Designing a minibinder against a DUF4352 domain-containing protein, one candidate at a time

The target is a DUF4352 domain-containing protein from Varibaculum.

Target sequence: MPVDSKEEKTDQVGDKYLLVTVTYKNTGSEPVDYNEFDWKQTSDSGNMKDPEIPVLDEEPLGDGSLKAGGTVTGIVPVKPEAASISYFANIIDKEAVATWLLK

Starting binder: MNVYAFHEKHEVDGIKFEIRAIIIDDVADLEYAFLIDGKHISLEAVIPLDEPPENDEELEELKGVIKQDAVETLDAWLAAQ

Structure prediction before any mutation:
Amino acid sequence: MPVDSKEEKTDQVGDKYLLVTVTYKNTGSEPVDYNEFDWKQTSDSGNMKDPEIPVLDEEPLGDGSLKAGGTVTGIVPVKPEAASISYFANIIDKEAVATWLLK
Amino acid sequence: MNVYAFHEKHEVDGIKFEIRAIIIDDVADLEYAFLIDGKHISLEAVIPLDEPPENDEELEELKGVIKQDAVETLDAWLAAQ
Repeated sequence: MPVDSKEEKTDQVGDKYLLVTVTYKNTGSEPVDYNEFDWKQTSDSGNMKDPEIPVLDEEPLGDGSLKAGGTVTGIVPVKPEAASISYFANIIDKEAVATWLLK
Repeated sequence: MNVYAFHEKHEVDGIKFEIRAIIIDDVADLEYAFLIDGKHISLEAVIPLDEPPENDEELEELKGVIKQDAVETLDAWLAAQ
């Protein structure tokens, strides 16, 4: 699942966020679940945390089920200073499947 | 282990807010984000469950409980200001 793009946004009260666009493609033969909280951001100091919860007009990735051959694209909000974003096979996994640099 | 997580957007009485819920087994770990009085306010809650939701209907009921808790949490925070 590649990271497609990123865009900085400022909310109505001046707080800034980096909106990372991600895409899932189910190339398998069974349904797979997707979840915004499969993604975690990491700071330059190595601190890893869940995505931000902004109050913005943009719809986040959320959660759902992706049938075989299906595709979903959505937003994972993070801190504008985030150094990387990582994808995990599920919310409780401790090891990332993949990591993308944001800087 | 039962794991659910969701992110919902809501507006009640003109106040926009968003909910992050991460539910592992019988504990819901919650963050509520509000735009109020020109500020982004983040409030946290932990809700123990009698049992984890077992189907979509129970999950939808839990989402309703959590939304109501977010409203009550904001009301309590405002009363304490």

Every structure and every outcome described here is computed by a model; none has been measured in an experiment.

Problem: The first candidate makes two substitutions in the binder, Glu18→Asp + Gly38→Ala. Glu18, on the second strand, packs against the target's Val55 and its side chain hydrogen-bonds to the backbone of target Leu56. Gly38, in a loop, only grazes target Val13. What does a shorter acid do at 18?

Solution: Predicted affinity decreases, so the starting design remains the best design so far. Asp18 now packs on target Ile53 and loses the bond to Leu56. Elsewhere, the binder's Arg20 gives up its salt bridge with target Asp50. Asp keeps the charge of Glu but is shorter, which may be why it no longer reaches Leu56.

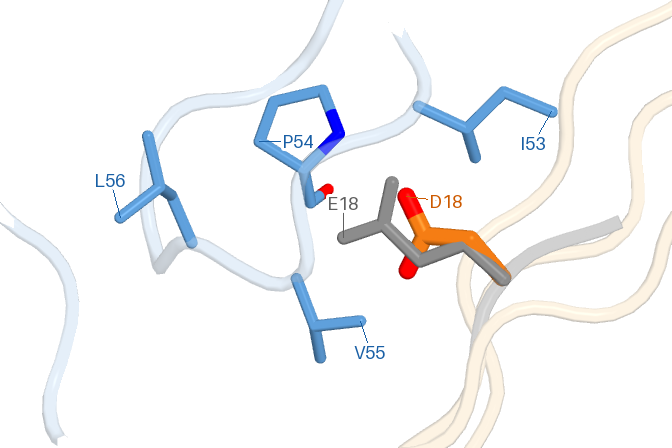
Close-up of Glu18→Asp near target Ile53, Pro54, Val55 and Leu56, with the old side chain in gray, the new one in orange and the target in blue. In every panel, a dashed line is a polar contact in that particular model; the text goes by what most predictions agree on, which may be fewer bonds.

Problem: Next comes Ala5→Asn + Ala33→His. Ala5, on the first strand, hydrogen-bonds through its own backbone to target Asn35 and packs on target Phe37. Ala33, on the third strand, packs on target Ile53. Can these two small residues become larger and polar?

Solution: This candidate is predicted to bind much more weakly, and neither substitution is kept. The model settles on no reliable placement, so the new contacts cannot be read. Both replacements put bulk and polarity where small, nonpolar side chains sat, a plausible cause, though the pair cannot be separated.

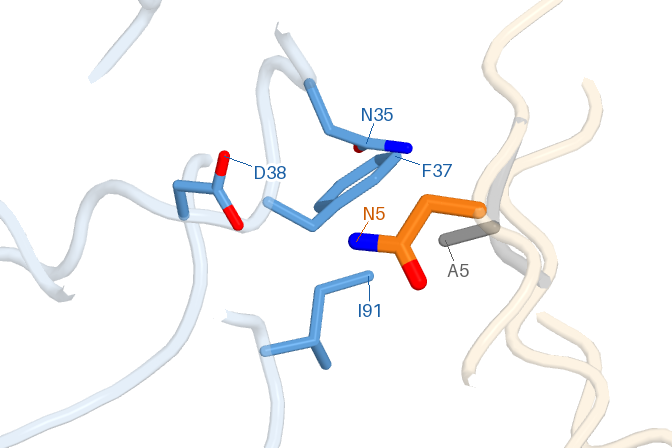
Close-up of Ala5→Asn, laid onto the earlier design's pose, with target Asn35, Phe37, Asp38 and Ile91.

Problem: The substitutions are now Lys9→Asn + Glu18→Met. The side chain of Lys9, on the first strand, hydrogen-bonds to the backbone of target Leu56 and Glu58 and packs on Glu59. Glu18 still holds Val55 and the backbone of Leu56. What if one side chain loses its charge and length, and the other its polarity?

Solution: Computed binding goes down sharply, and the best design so far stands. No trustworthy pose emerges. Asn lacks the positive charge that suits target Glu58 and Glu59, and Met cannot replace Glu's hydrogen bond; either loss might contribute.

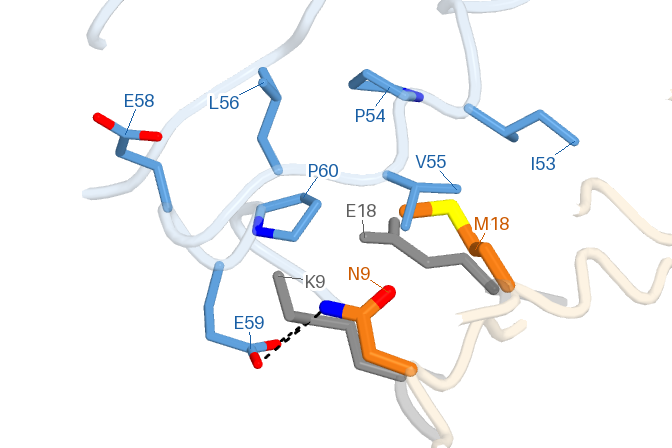
Close-up of Lys9→Asn and Glu18→Met with target Ile53, Pro54, Val55, Leu56, Glu58, Glu59 and Pro60.

Problem: Consider Lys16→Ser + His40→Ile. Lys16, on the second strand, forms a salt bridge with target Asp57. The side chain of His40, on the fourth strand, hydrogen-bonds to the backbone of target Ile53. How much does the design depend on them?

Solution: Predicted affinity is essentially unchanged, and the substitutions are not carried forward. The binder adopts a different pose in which neither new residue has a lasting contact with the target. Because the whole placement moves, the result says little about either position alone.

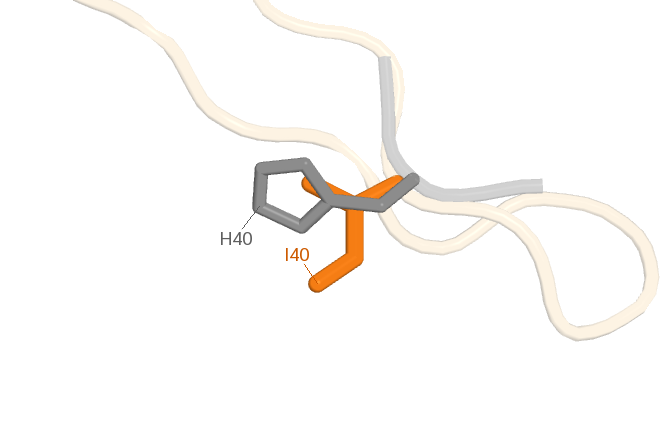
Close-up of His40→Ile, with the old binder laid onto the new pose; no target residue is close enough to be drawn.

Problem: Glu18→Lys + Ile22→Thr reverses a charge and shortens a greasy side chain, both on the second strand. Glu18 has the contacts already described, while Ile22 lightly touches target Asp50 and Ile91. Would a positive charge at 18 suit this acidic target?

Solution: It is predicted to bind far more weakly, and the previous design is retained. The modelled position is too uncertain to interpret. Lys is longer than Glu and opposite in charge, so it may not fit the same spot, but Thr22 could share the blame.

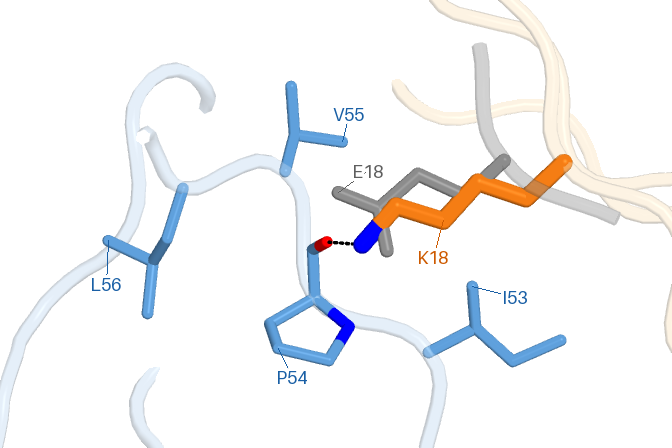
Close-up of Glu18→Lys with target Ile53, Pro54, Val55 and Leu56.

Problem: Ala5→Gly + Phe34→Tyr removes a methyl group at one site and adds a hydroxyl at another. Ala5 has its backbone bond to target Asn35 and its packing on Phe37; Phe34, on the third strand, makes slight contact with target Val55. Does either detail matter?

Solution: Computed binding barely moves, so the best design so far does not change. Gly5 keeps the backbone bond to Asn35 but loses the packing on Phe37, and Tyr34 touches Val55 as lightly as Phe did. The bond probably survives because it never depended on a side chain.

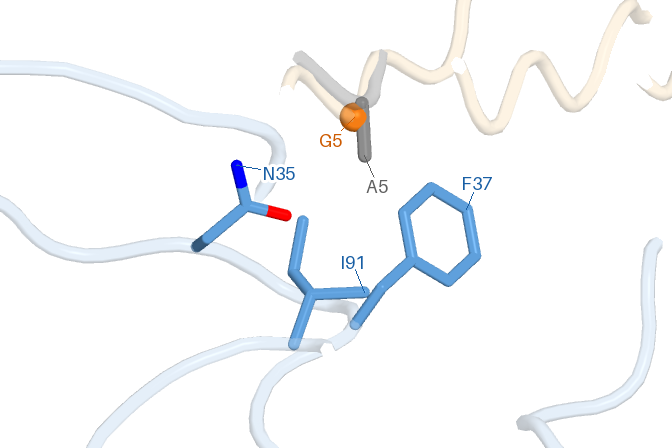
Close-up of Ala5→Gly with target Asn35, Phe37 and Ile91.

Problem: Another pair on the second strand is Glu18→Leu + Ile22→Val. Glu18 packs on target Val55 and bonds to the backbone of Leu56; Ile22 brushes Asp50 and Ile91. With Val55 so close, is a greasy residue at 18 a better match?

Solution: Predicted affinity decreases by a large margin, and neither substitution survives. Again there is no dependable pose. Leu could pack on Val55 but cannot make a side-chain hydrogen bond, which may count against it; the small trim at Ile22 is not tested separately.

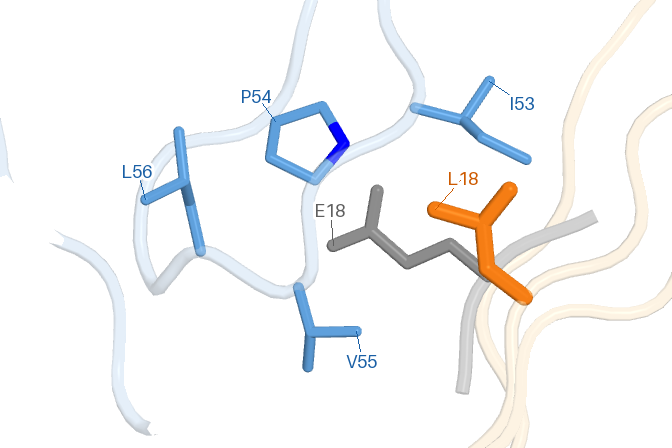
Close-up of Glu18→Leu with target Ile53, Pro54, Val55 and Leu56.

Problem: Glu18→Ser + Glu31→Leu replaces two acids, one with a small polar residue and one with a greasy one. Glu18 has its usual contacts with Val55 and Leu56, and Glu31, on the third strand, scarcely meets target Ile53. What becomes of the interface without these charges?

Solution: Computed binding goes up, and both substitutions enter the best design so far. Ser18 packs on Ile53, and its side chain hydrogen-bonds to the backbone of Ile53 and Pro54. Leu31 packs on Ile53 as well. Lys9 gains a salt bridge with target Glu59, Lys16 moves onto Val55, and His40 bonds to target Asp15. Removing negative charge facing an acidic target may help, though the two substitutions cannot be credited individually.

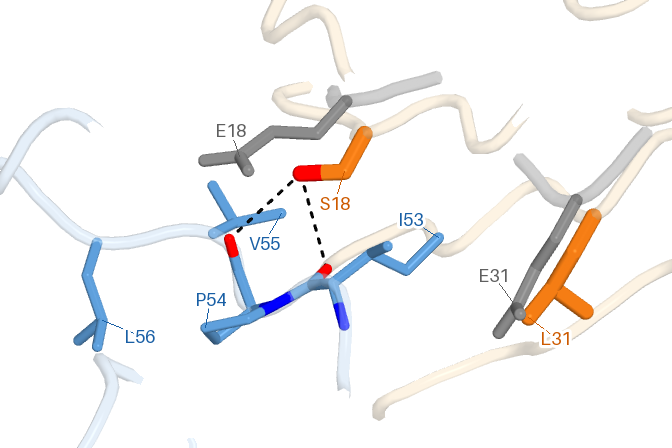
Close-up of Glu18→Ser and Glu31→Leu with target Ile53, Pro54, Val55 and Leu56.

Problem: Take Lys16→Thr + Arg20→Trp, both on the second strand. Lys16 now packs on target Val55. Arg20 packs on target Phe37 and Ile53 and forms a salt bridge with Asp50. Can a large aromatic ring stand in for Arg20?

Solution: The candidate is predicted to bind far more weakly and is set aside. Its placement is not reliable enough to show new contacts. Trp could still pack, but it has no positive charge to pair with Asp50, a likely cost.

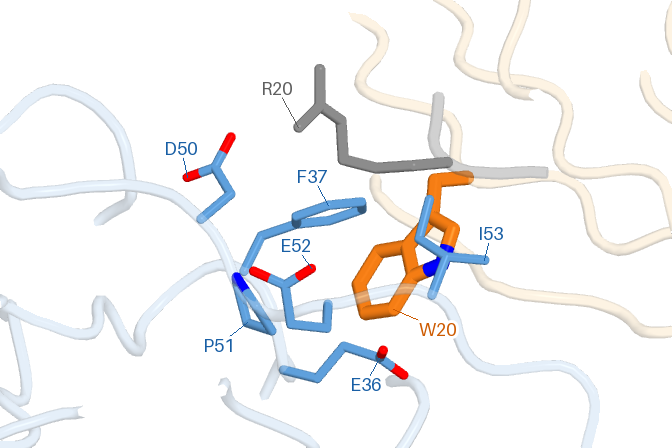
Close-up of Arg20→Trp with target Glu36, Phe37, Asp50, Pro51, Glu52 and Ile53.

Problem: Ile24→Pro + Leu35→His touches the second and third strands. Ile24 only skims target Ile92, while Leu35 packs on target Val13 and Val55. Could His at 35 make use of nearby target acids?

Solution: Predicted affinity decreases, and Ile24 and Leu35 stay. His35 does hydrogen-bond to target Asp11 while still packing on Val13 and Val55, but Pro24 has no steady contact, and Met1, Ser18 and His40 each lose one elsewhere. Proline fits poorly within a strand, which may outweigh the gain at 35.

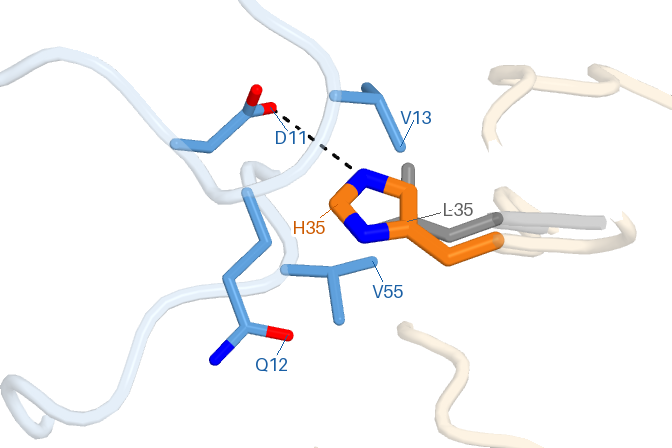
Close-up of Leu35→His with target Asp11, Gln12, Val13 and Val55.

Problem: Phe6→Tyr + Leu35→Tyr brings in two hydroxyl-bearing rings. Phe6, on the first strand, lightly touches target Phe37 and Asp63; Leu35 packs on Val13 and Val55. Is a ring that can also hydrogen-bond an advantage at 35?

Solution: There is no real change in computed binding, and the substitutions are not adopted. Tyr35 bonds to Asp11 and to the backbone of Val55, and packs on Asp11, Gln12, Val13 and Val55. Yet Ser18 loses its bond to Pro54 and His40 its bond to Asp15, so gains and losses may roughly cancel.

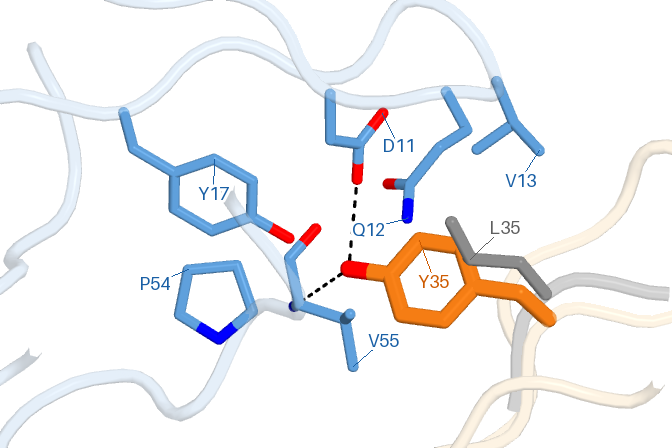
Close-up of Leu35→Tyr with target Asp11, Gln12, Val13, Tyr17, Pro54 and Val55.

Problem: Leu31→Phe + Leu35→Met exchanges greasy residues for other greasy residues on the third strand. Leu31 packs on target Ile53, Leu35 on Val13 and Val55. Does the exact shape matter?

Solution: It is predicted to bind much more weakly, so both Leu residues remain. Phe31 still packs on Ile53, and Met35 even adds Asp11 to its contacts. However, Ser18 loses both its packing on Ile53 and its bond to that residue's backbone. These contacts alone do not account for so large a drop.

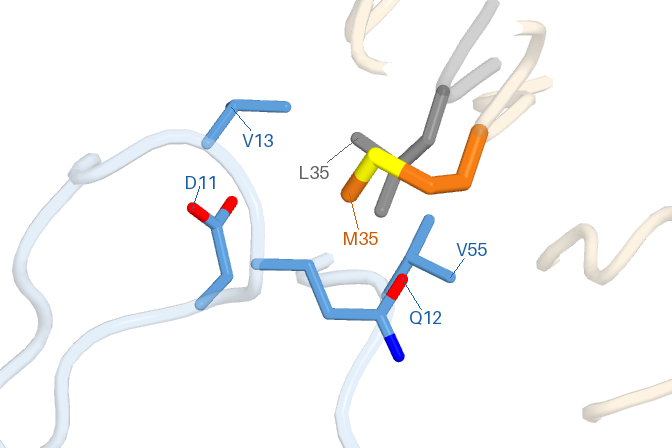
Close-up of Leu35→Met with target Asp11, Gln12, Val13 and Val55.

Problem: Now Ala5→Ile + Leu35→Phe enlarges two nonpolar residues. Ala5 packs on target Phe37 and keeps its backbone bond to Asn35; Leu35 covers Val13 and Val55. Is there room for more bulk?

Solution: Computed binding falls steeply, and the best design so far is unaltered. The model offers no firm pose. Greasiness is preserved at both sites, so size is the natural suspect, but which residue is responsible remains open.

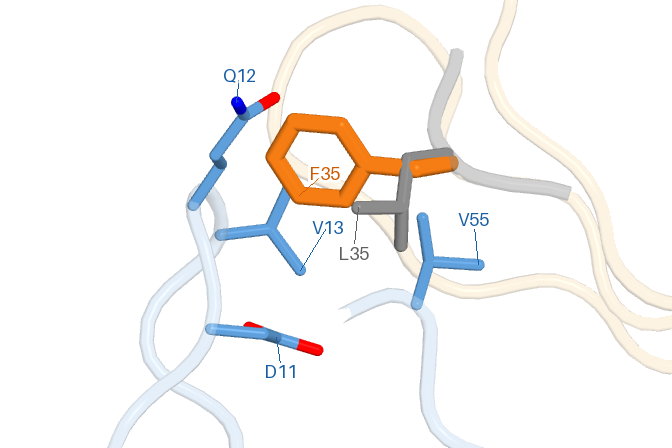
Close-up of Leu35→Phe, laid onto the earlier design's pose, with target Asp11, Gln12, Val13 and Val55.

Problem: Arg20→His + Ile24→Leu returns to the second strand. Arg20 packs on Phe37 and Ile53 and pairs with Asp50; Ile24 only skims Ile92. Will a shorter ring that is often uncharged do Arg's job?

Solution: Predicted affinity decreases greatly, and Arg20 and Ile24 are kept. No contact can be assigned with confidence. His is shorter than Arg and carries a weaker claim to positive charge, so the pairing with Asp50 may suffer.

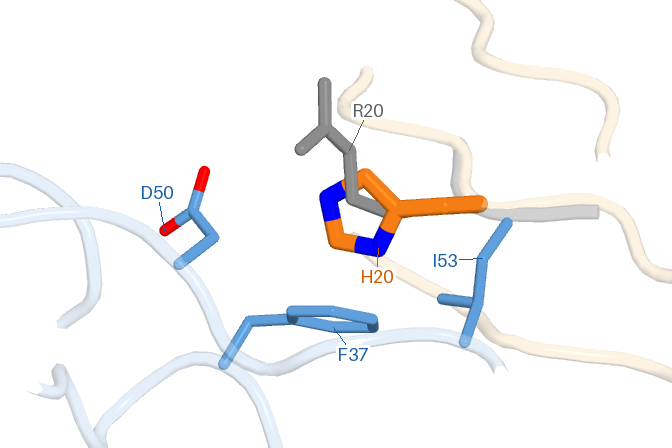
Close-up of Arg20→His, laid onto the earlier design's pose, with target Phe37, Asp50 and Ile53.

Problem: In Arg20→Lys + Ala33→Val, one positive residue replaces another while a small nonpolar residue grows slightly. Arg20 has its packing and its salt bridge with Asp50; Ala33 packs on Ile53. Are such mild changes felt?

Solution: This candidate is predicted to bind more tightly, and both substitutions are carried forward. Lys20 reproduces every contact of Arg20, and Val33 still packs on Ile53. In addition, Ile22 packs on Phe37, and His40 bonds to Asp11 and packs on Val13. Val offers more greasy surface to Ile53 than Ala, which may help, but the two effects are not separated.

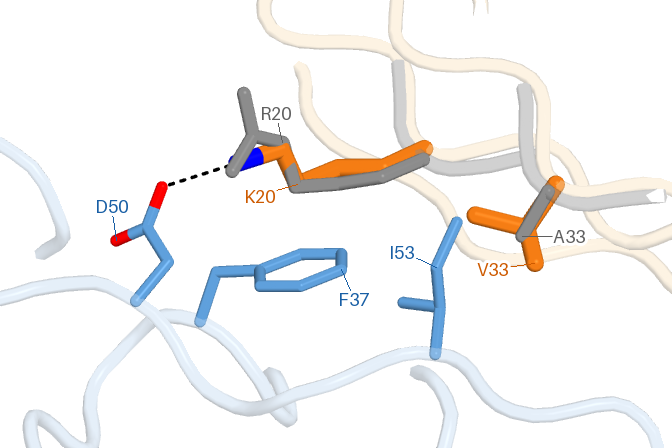
Close-up of Arg20→Lys and Ala33→Val with target Phe37, Asp50 and Ile53.

Problem: Ile19→Asn + Gly38→Asp places polar residues at two lightly used sites. Ile19, on the second strand, makes marginal contact with target Ile53, and Gly38 with Val13. Are positions this quiet free to change?

Solution: Computed binding goes down, and neither substitution is kept. Asn19 touches Ile53 no more than before, Asp38 has no steady contact, and the pose shifts, costing His40 its packing on Val13. An added negative charge facing an acidic target may be unwelcome.

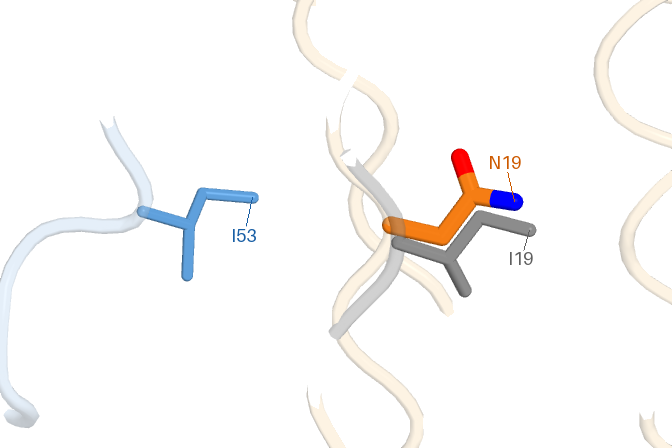
Close-up of Ile19→Asn with target Ile53.

Problem: Lys20→Asp + Val33→Ile reverses the charge at 20 and lengthens the side chain at 33. Lys20 packs on Phe37 and Ile53 and pairs with Asp50; Val33 packs on Ile53. What happens when acid faces acid?

Solution: Predicted affinity drops by a wide margin, and Lys20 and Val33 remain. The binder lands in a different pose, where neither new residue holds a steady contact. Asp20 would be expected to repel Asp50, a likely contributor, while Ile33 goes unjudged.

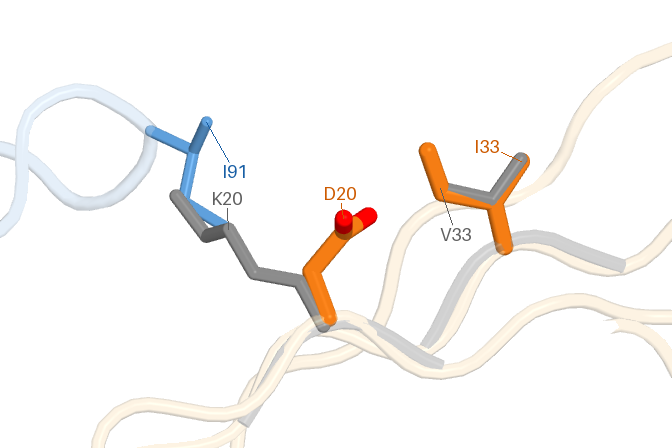
Close-up of Lys20→Asp and Val33→Ile, with the old binder laid onto the new pose and target Ile91 drawn.

Problem: Ala5→Lys + Lys20→Arg adds a long charged residue on the first strand and restores the original one on the second. Ala5 has its backbone bond to Asn35 and packs on Phe37; Lys20 pairs with Asp50. Can position 5 carry a charge?

Solution: The result is predicted to bind far more weakly, and the best design so far holds. Its pose is unreliable. Arg20 served in earlier designs, so the long, charged Lys5 is the likelier problem, though Arg20 was not tried alone beside Val33.

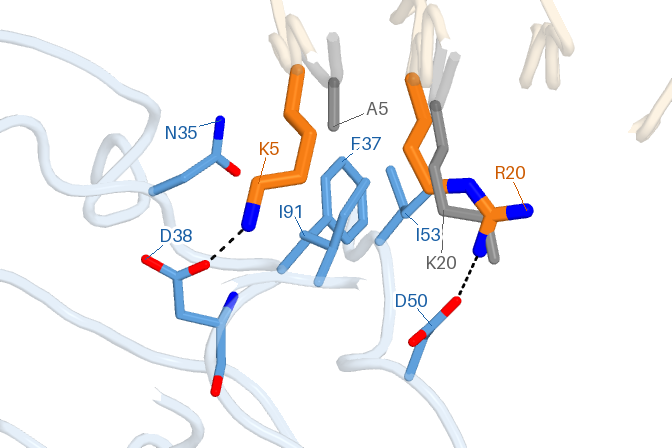
Close-up of Ala5→Lys and Lys20→Arg with target Asn35, Phe37, Asp38, Asp50, Ile53 and Ile91.

Problem: Lys9→Arg + His40→Pro alters both ends of the interface. Lys9 bonds to the backbone of Leu56 and Glu58 and forms a salt bridge with Glu59. His40 hydrogen-bonds to Asp11 and Asp15 and packs on Val13. Which of these contacts will last?

Solution: Computed binding goes down markedly, and neither substitution is accepted. Arg9 keeps all the polar contacts of Lys9 and also packs on Glu59 and Pro60. Pro40 keeps only the packing on Val13. Its side chain cannot hydrogen-bond to the two acids, which may explain part of the loss.

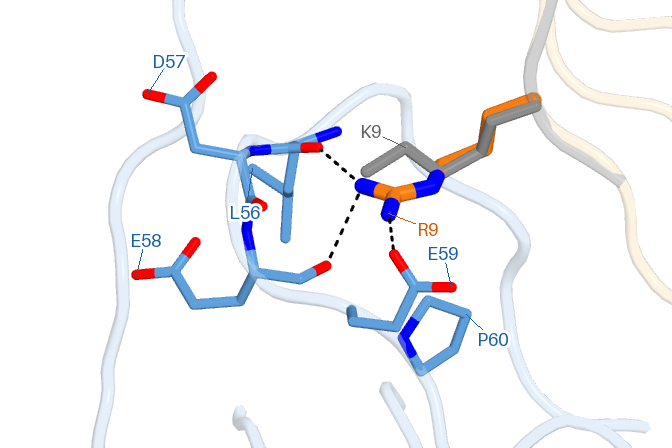
Close-up of Lys9→Arg with target Leu56, Asp57, Glu58, Glu59 and Pro60.

The overall best is therefore the design carrying Glu18→Ser, Arg20→Lys, Glu31→Leu and Ala33→Val, with a predicted affinity far above that of the starting binder.

Final binder: MNVYAFHEKHEVDGIKFSIKAIIIDDVADLLYVFLIDGKHISLEAVIPLDEPPENDEELEELKGVIKQDAVETLDAWLAAQ

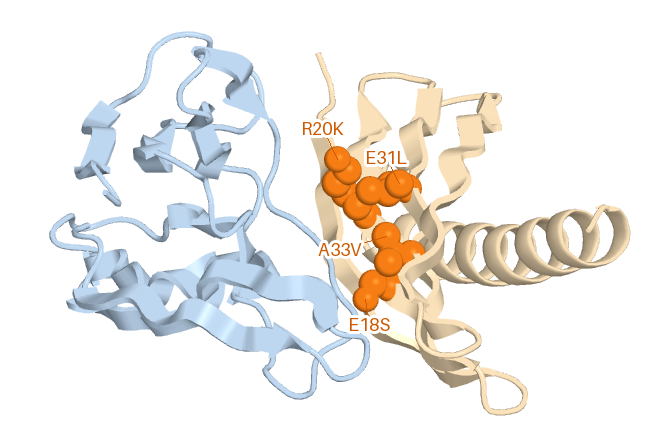
The whole final complex, with the target in pale blue, the binder in pale orange and the side chains that differ from the start as orange spheres.

What does this target want from a binder? The predictions favor a greasy patch edged with well-placed polar groups. At the center, Leu31 and Val33 pack on target Ile53, and Leu35 covers Val13 and Val55. At 35, Tyr is tolerated in one pairing, while His, Met and Phe all appear in weaker candidates. Position 5 favors something small: Ala or Gly holds up, whereas Asn, Ile and Lys each coincide with a large predicted loss.

Around that patch, positive charge suits the target's acids. Position 20 favors Lys or Arg, beside Asp50; Trp, His and Asp all accompany steep losses. Lys9 reaches Glu59 and the neighboring backbone, and His40 meets Asp11 and Asp15, though their individual worth is unsettled. At 18, small, polar Ser is favored over Glu, and Asp, Met, Lys and Leu all fare worse than Glu in their pairings.

The predictions advise against bulk at 5, lost or reversed charge at 20, and proline within the strands. Since every candidate changes two residues at once, these remain leanings rather than rules.